The cupin type-2 domain-containing protein from Pseudomonadota poses a problem of mixed chemistry. The site considered here is built largely of β-strands, with aromatic and aliphatic side chains lying close to acidic ones and to polar backbone groups. A binder has to cover the nonpolar surface while replacing the hydrogen bonds that any buried polar groups would otherwise make with water.

The target sequence is: MKTAQFEAIRLVLPANTEIPAHQVPGNITLHCLEGEVELDIAPTRIRLKADQWTYLDGGASHGVRAIVDTALLLTIFLDGRGASNSNL

The starting design is an 83-residue minibinder: MNLKRVEVRREGELRRLGPGVYSLPVEFVVEDASGREYILEATLYLNNGIVIPSVPSNLDLTPSDMRFIFRVAKRTIIERVRQ

The two are predicted to dock like this:
């Protein structure tokens, strides 16, 4: 049996913090624990409210904007791919 | 949780939001290791080949559970757009 490995990072973003579009190698989840963010995956913009999550595969480029004070949980899957310290 | 089954129970209206951009409301049925079933109402987005689920969760889903749901989500919306 193979156990999945991942790295989880809790991020605190004050309201109106913007992280410009970037890529994280590999697959990730973004889970909004508190607050609300807008994800910019051009041309689509998606809102994540508290208790919503999404999954981005294959290094999908995304930007993040905190609409209010927000806590996010970023999980990076390490199944043969290197983790990076990039922001969301 | 440790999901052993993920299925789409119901699909709503596929909407085209722009060139290569779609949304699809769905209901997932997920089954935990003890056989208990739960309903998750979600919206799936397809953006130029990239699938982005927007899933509310009041369940203790692990990252592996979320990946499982994502795989089913991806297949569902891609197949729906191709029809």
């Amino acid at each position: 049996m193979k156990t999945a490995q991942f790295e989880a990072i809790r991020l605190v973003l004050p309201a109106n913090t913007e992280i410009p579009a970037h890529q994280v190698p590999g697959n990730i989840t973004l889970h909004c624990l508190e607050g609300e963010v807008e994800l910019d995956i051009a041309p689509t913009r998606i809102r994540l409210k508290a208790d919503q999550w999404t999954y981005l595969d294959g290094g999908a480029s995304h930007g993040v904007r905190a609409i209010v004070d927000t806590a996010l949980l970023l999980t990076i899957f390490l199944d043969g791919r290197g983790a990076s310290n990039s922001n969301l | 949780m440790n999901l052993k089954r993920v299925e789409v129970r119901r699909e709503g209206e596929l909407r085209r939001l722009g060139p290569g951009v779609y949304s699809l409301p769905v209901e997932f049925v997920v089954e935990d290791a003890s056989g208990r079933e739960y309903i998750l109402e979600a919206t799936l987005y397809l953006n130029n080949g990239i699938v982005i689920p927007s899933v509310p969760s009041n369940l203790d889903l692990t990252p592996s559970d979320m990946r499982f749901i994502f795989r089913v989500a991806k297949r569902t919306i891609i197949e729906r757009v191709r029809q």

All structures and binding outcomes described here are computed predictions rather than measurements. Initially, binder strand 5 pairs with the target backbone at D51 and W53, while binder helix 1 lies across target W53, Y55 and F77. Each step mutates the template, meaning the best design so far, and is compared with it.

## Step 1: L17D

The binder mutation L17D scores above the starting design and is carried forward. Neither leucine nor aspartate at this strand 2 position touches the target consistently, so the contacts do not explain the gain.

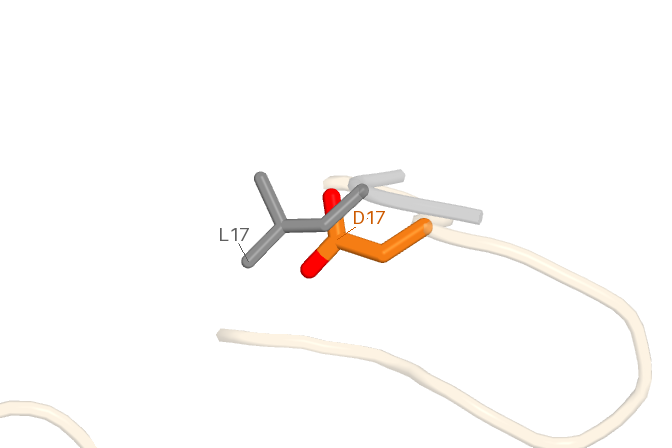
L17D, with the old side chain gray and the new one orange; target residues, blue in close-ups, are too distant to be drawn here. Throughout, dashed lines are the polar contacts of just the one model drawn; a bond that most other predictions lack is treated as absent in the text.

## Step 2: I52R

I52R, in strand 5, is expected to reduce affinity greatly and is discarded. The isoleucine rests against target I41 and L56, whereas the arginine meets target I46 instead, and binder V21, Y45 and N47 each lose an interaction. A long, charged side chain probably suits this aliphatic patch poorly.

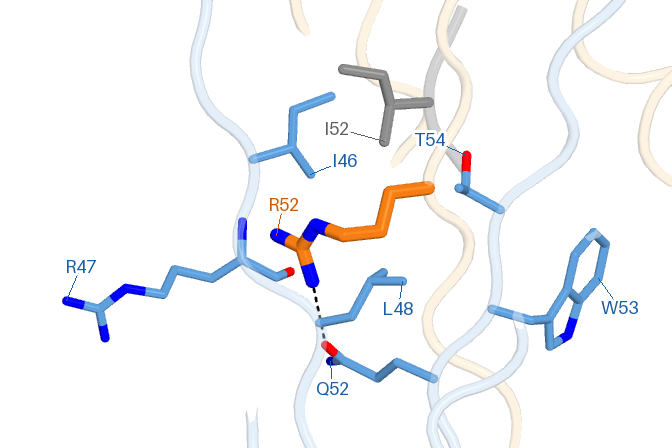
I52R near target I46, Q52, W53 and T54, with the old binder laid onto the new pose.

## Step 3: I52T

I52T scores below the template, so isoleucine stays. Threonine touches target I46 and T54 in place of I41 and L56, and binder V21 and Y45 lose contact with target P43 and T44, respectively. Threonine is β-branched like isoleucine, but apparently too small or too polar to replace it.

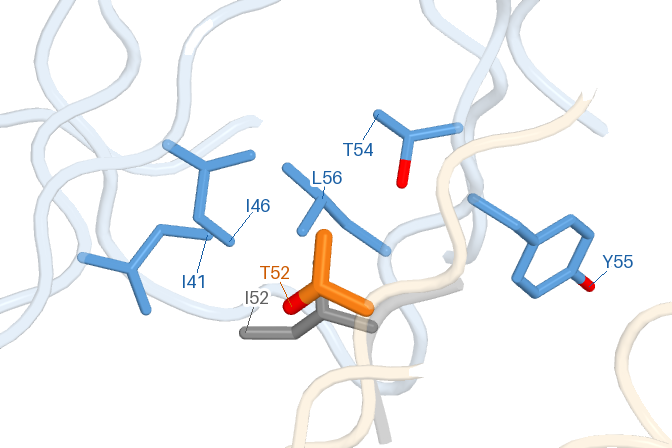
I52T among target I41, I46, T54 and L56.

## Step 4: R67N and I69Y

Together, R67N and I69Y in helix 1 score far below the template and are dropped. Binder R67 originally lies against target Y55 and F77 and forms a salt bridge with target D79, while binder I69 touches target W53. The variant cannot be placed reliably on the target, and neither mutation can be singled out as the cause.

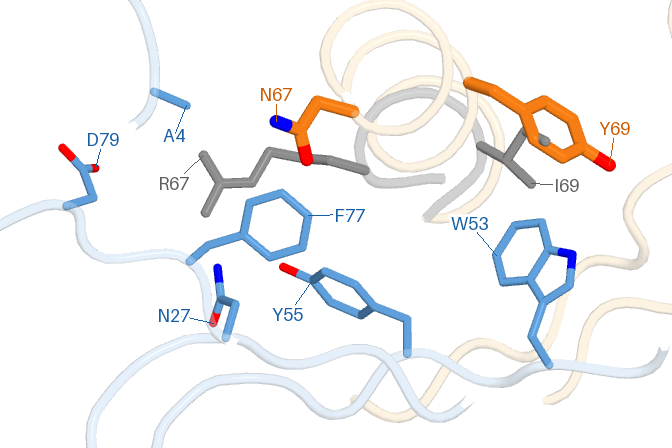
R67N and I69Y with target W53, Y55, F77 and D79.

## Step 5: F70K

A large reduction in affinity is expected from F70K, which is rejected. The phenylalanine extends from helix 1 onto target Y55 and D57. Lysine could in principle pair with that aspartate, but no dependable binding arrangement emerges, perhaps because the helix needs the aromatic packing.

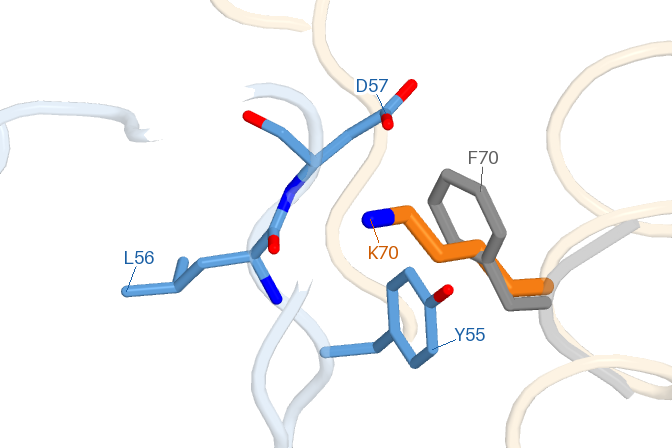
F70K near target Y55, L56 and D57, with the variant laid onto the earlier design's pose.

## Step 6: F70M

With F70M, the design scores below the template, which stands. Methionine keeps the contact with target Y55 but not with D57. The binder also shifts, its I50 leaving target A60 and its I52 leaving target I41 and L56. A flexible nonpolar chain seems an incomplete substitute for the ring.

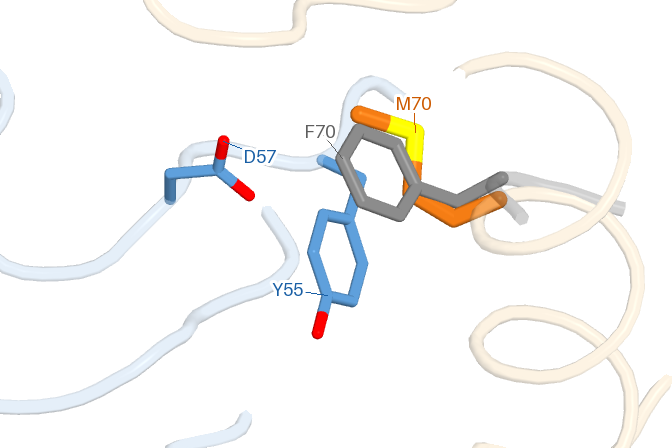
F70M beside target Y55 and D57.

## Step 7: F70L

F70L is expected to reduce affinity sharply and is not kept. Like methionine, leucine reaches target Y55 but misses D57. The three substitutions suggest that the size and flat shape of phenylalanine matter, although the contacts at this position do not show why leucine fares worse than methionine.

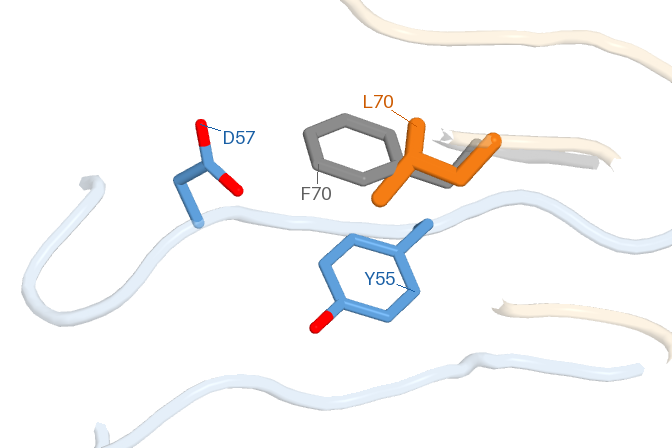
F70L beside target Y55 and D57.

## Step 8: L61E and F70L

Combining L61E with F70L gives a design that scores far below the template, and both are set aside. Binder L61, in a loop, rests on target W53, whereas glutamate finds no lasting partner. Binder L70 again touches only target Y55. Since F70L is very costly alone, the separate effect of L61E is unknown.

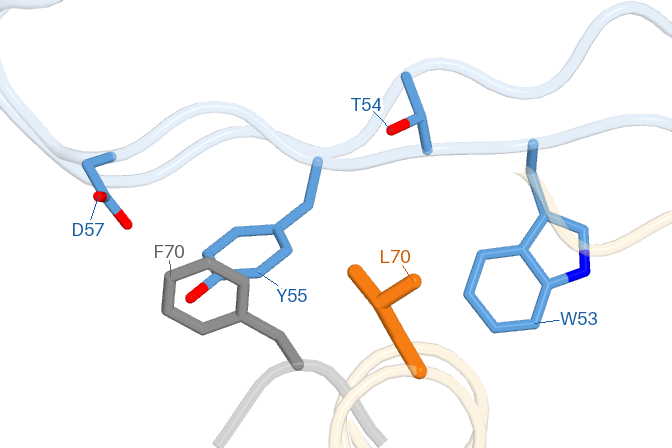
F70L in the double mutant, with target W53, T54, Y55 and D57.

## Step 9: V21P and R67L

The pair V21P and R67L is expected to reduce affinity substantially, leaving the template unchanged. The binder shifts, and its position 21, in strand 3, moves from target P43 to T44. Binder L67 still meets target Y55 and F77 but cannot form the salt bridge to D79. Either the lost charge or a proline disturbing the strand could be responsible.

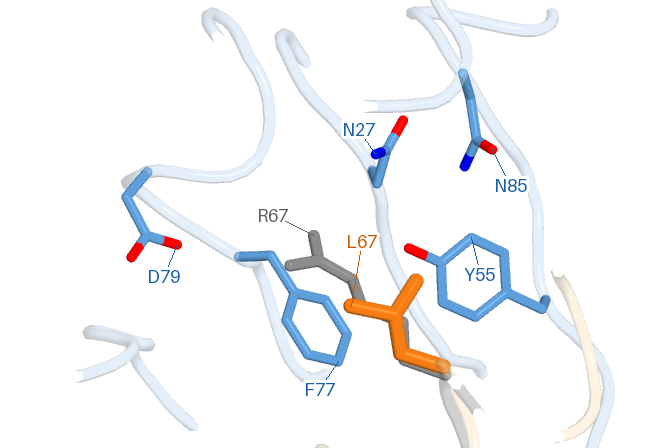
R67L in the double mutant, with target Y55, F77 and D79.

## Step 10: P53L

P53L scores above the template and is adopted. Both residues at this strand 5 position lie against target Y55, but leucine exchanges proline's backbone hydrogen bond to target T54 for one with the main chain of Y55. Binder V51 also gains a backbone pairing with target D57, although the one between binder S57 and target D51 is among the contacts lost. Leucine supplies the amide NH that proline lacks, which plausibly improves strand pairing.

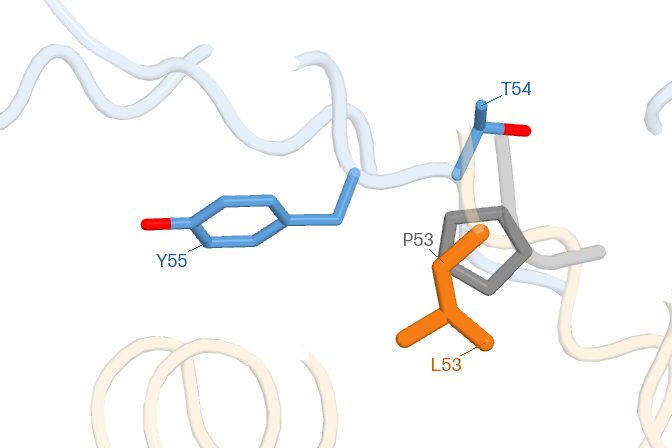
P53L beside target T54 and Y55.

## Step 11: F70L

Made in the template that now carries P53L, F70L again scores far below it and is discarded. The contact with target D57 disappears as before, while binder L53 and M66 lose their packing against target Y55, and binder P63 against target W53. The new strand pairing evidently does not make the ring dispensable.

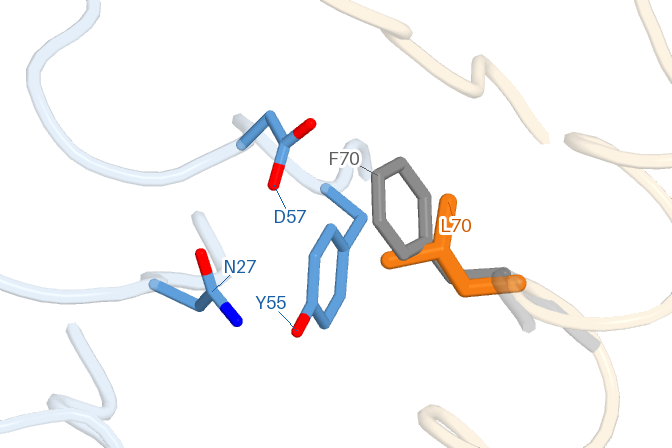
F70L with target N27, Y55 and D57.

## Step 12: V55I

V55I scores about level with the template, and valine is retained. The backbone partner of this strand 5 position changes from target W53 to D51 as the binder shifts. Binder N47 and I50 gain contacts while V21 and Y45 lose some, and these changes may roughly cancel.

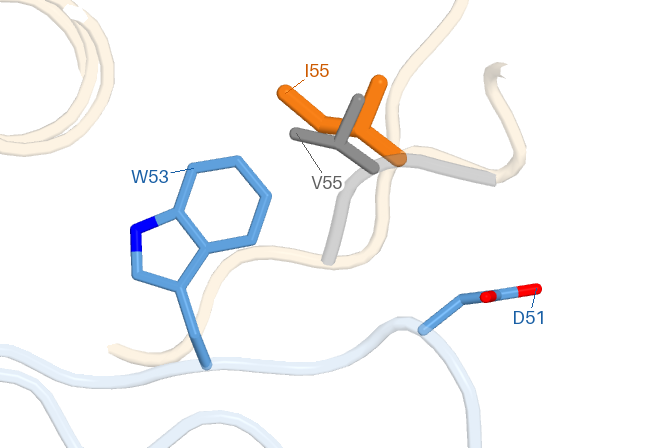
V55I near target D51 and W53, with the old binder laid onto the new pose.

## Step 13: P56Q

P56Q is expected to enhance affinity and joins the template. Proline here in strand 5 simply rests against target Q52. Glutamine preserves that contact and adds hydrogen bonds to Q52 and the backbone of target D51, while binder L53 and V55 settle against target W53. These additions probably outweigh some packing lost from helix 1.

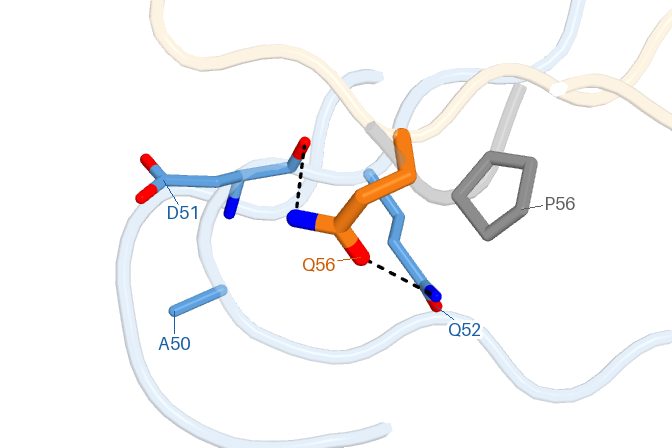
P56Q beside target A50, D51 and Q52.

## Step 14: V21N

V21N scores far below the template, which stays as it is. Valine touches target P43, but asparagine makes no persistent contact. The binder moves, its Y45 parting from target T44 and I46 and its N47 losing a hydrogen bond to the backbone of target I41. In this background, the valine may help hold the binder's sheet in place.

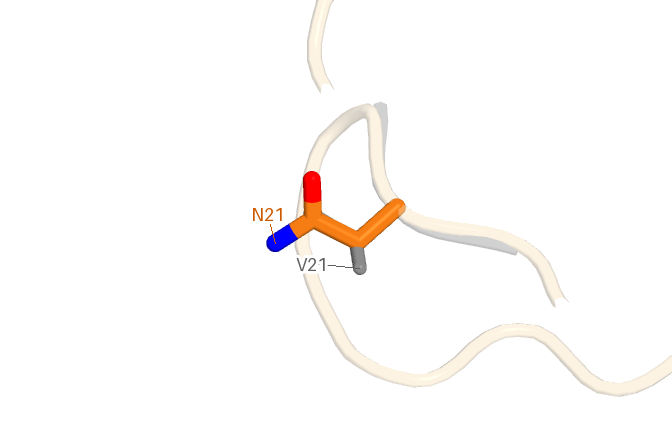
V21N, with the old binder laid onto the new pose and no target residue near enough to be drawn.

## Step 15: V21N and I50K

V21N together with I50K scores above the template, and both are carried forward. In strand 5, binder I50 touches only target A60, whereas lysine lies along target D57, G59 and A60 and hydrogen-bonds to the backbone of G58. Binder N21 now holds the contact with target P43, and binder Y45, V51 and I52 gain interactions. Comparison with V21N alone credits the recovery to lysine, which may steady the binder by gripping this acidic, glycine-rich loop. Whether N21 adds anything is unknown, since I50K is not tested alone.

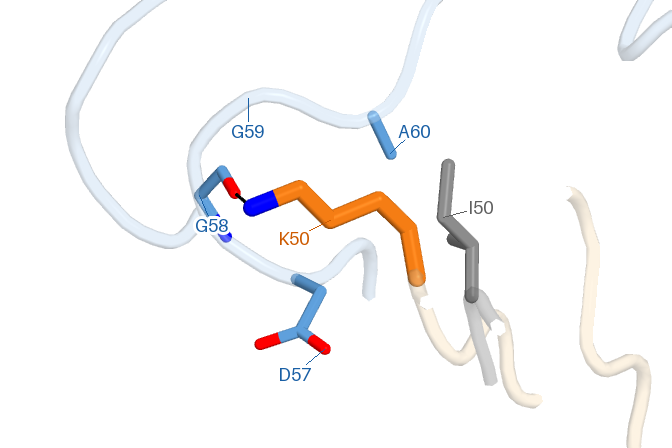
I50K in the double mutant, with target D57, G58, G59 and A60.

## Step 16: N21Q

Little change in affinity is expected from N21Q, and asparagine stays. Both amides touch target P43, suggesting that, with binder K50 present, this position tolerates an extra methylene group.

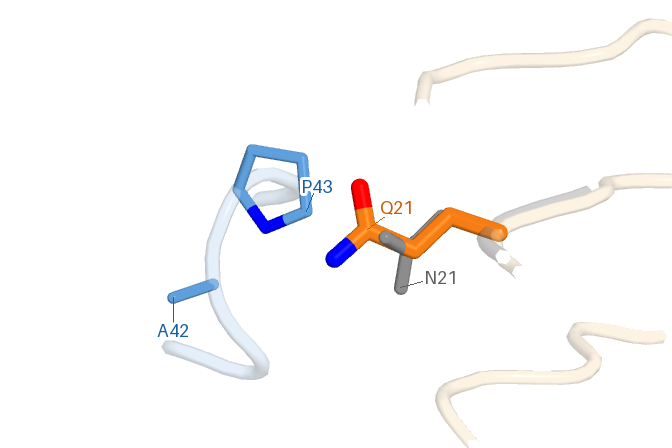
N21Q beside target A42 and P43.

## Step 17: N2S

N2S scores on a par with the template and is not adopted. Neither residue at this loop position engages the target steadily, consistent with a neutral exchange.

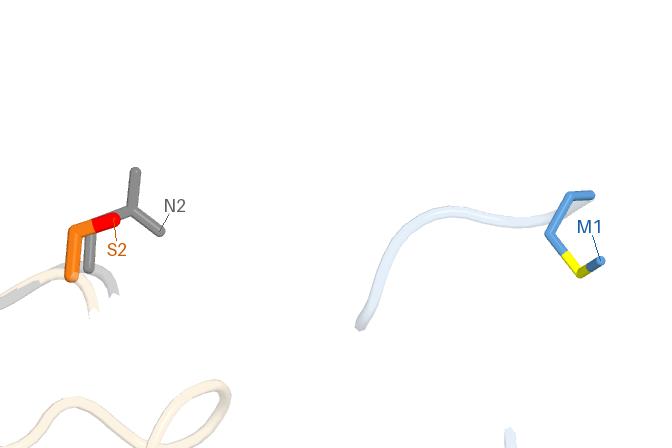
N2S with target M1.

## The resulting design and what the predictions favor

The best design is that of step 15, which carries L17D, V21N, I50K, P53L and P56Q. It scores far above the starting design, and its interface is predicted with confidence.

Its sequence is: MNLKRVEVRREGELRRDGPGNYSLPVEFVVEDASGREYILEATLYLNNGKVILSVQSNLDLTPSDMRFIFRVAKRTIIERVRQ

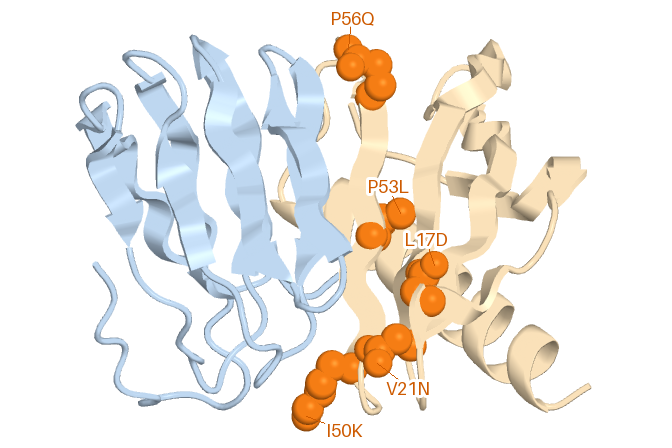
The final complex, with the target pale blue, the binder pale orange and side chains that differ from the start as orange spheres.

The predictions favor a binder strand whose positions 51, 53, 55 and 57 pair with the backbone of target D57, Y55, W53 and D51, respectively. Along that strand, they prefer leucine at 53 and a hydrogen-bonding glutamine at 56 over proline. Binder position 52 calls for a sizeable aliphatic side chain against target I41 and L56, and position 50 for a lysine that reaches the backbone of target G58.

On the binder helix, the clearest preference is for phenylalanine at 70, against target Y55 and D57. Binder L61, P63, M66, R67 and I69 cover the surrounding aromatic surface, although none is tested alone, and the salt bridge from R67 to target D79 is absent from the final model. The changes to avoid, according to the predictions, are arginine or threonine at binder position 52, a nonaromatic residue at 70, and asparagine at 21 without the support of lysine at 50.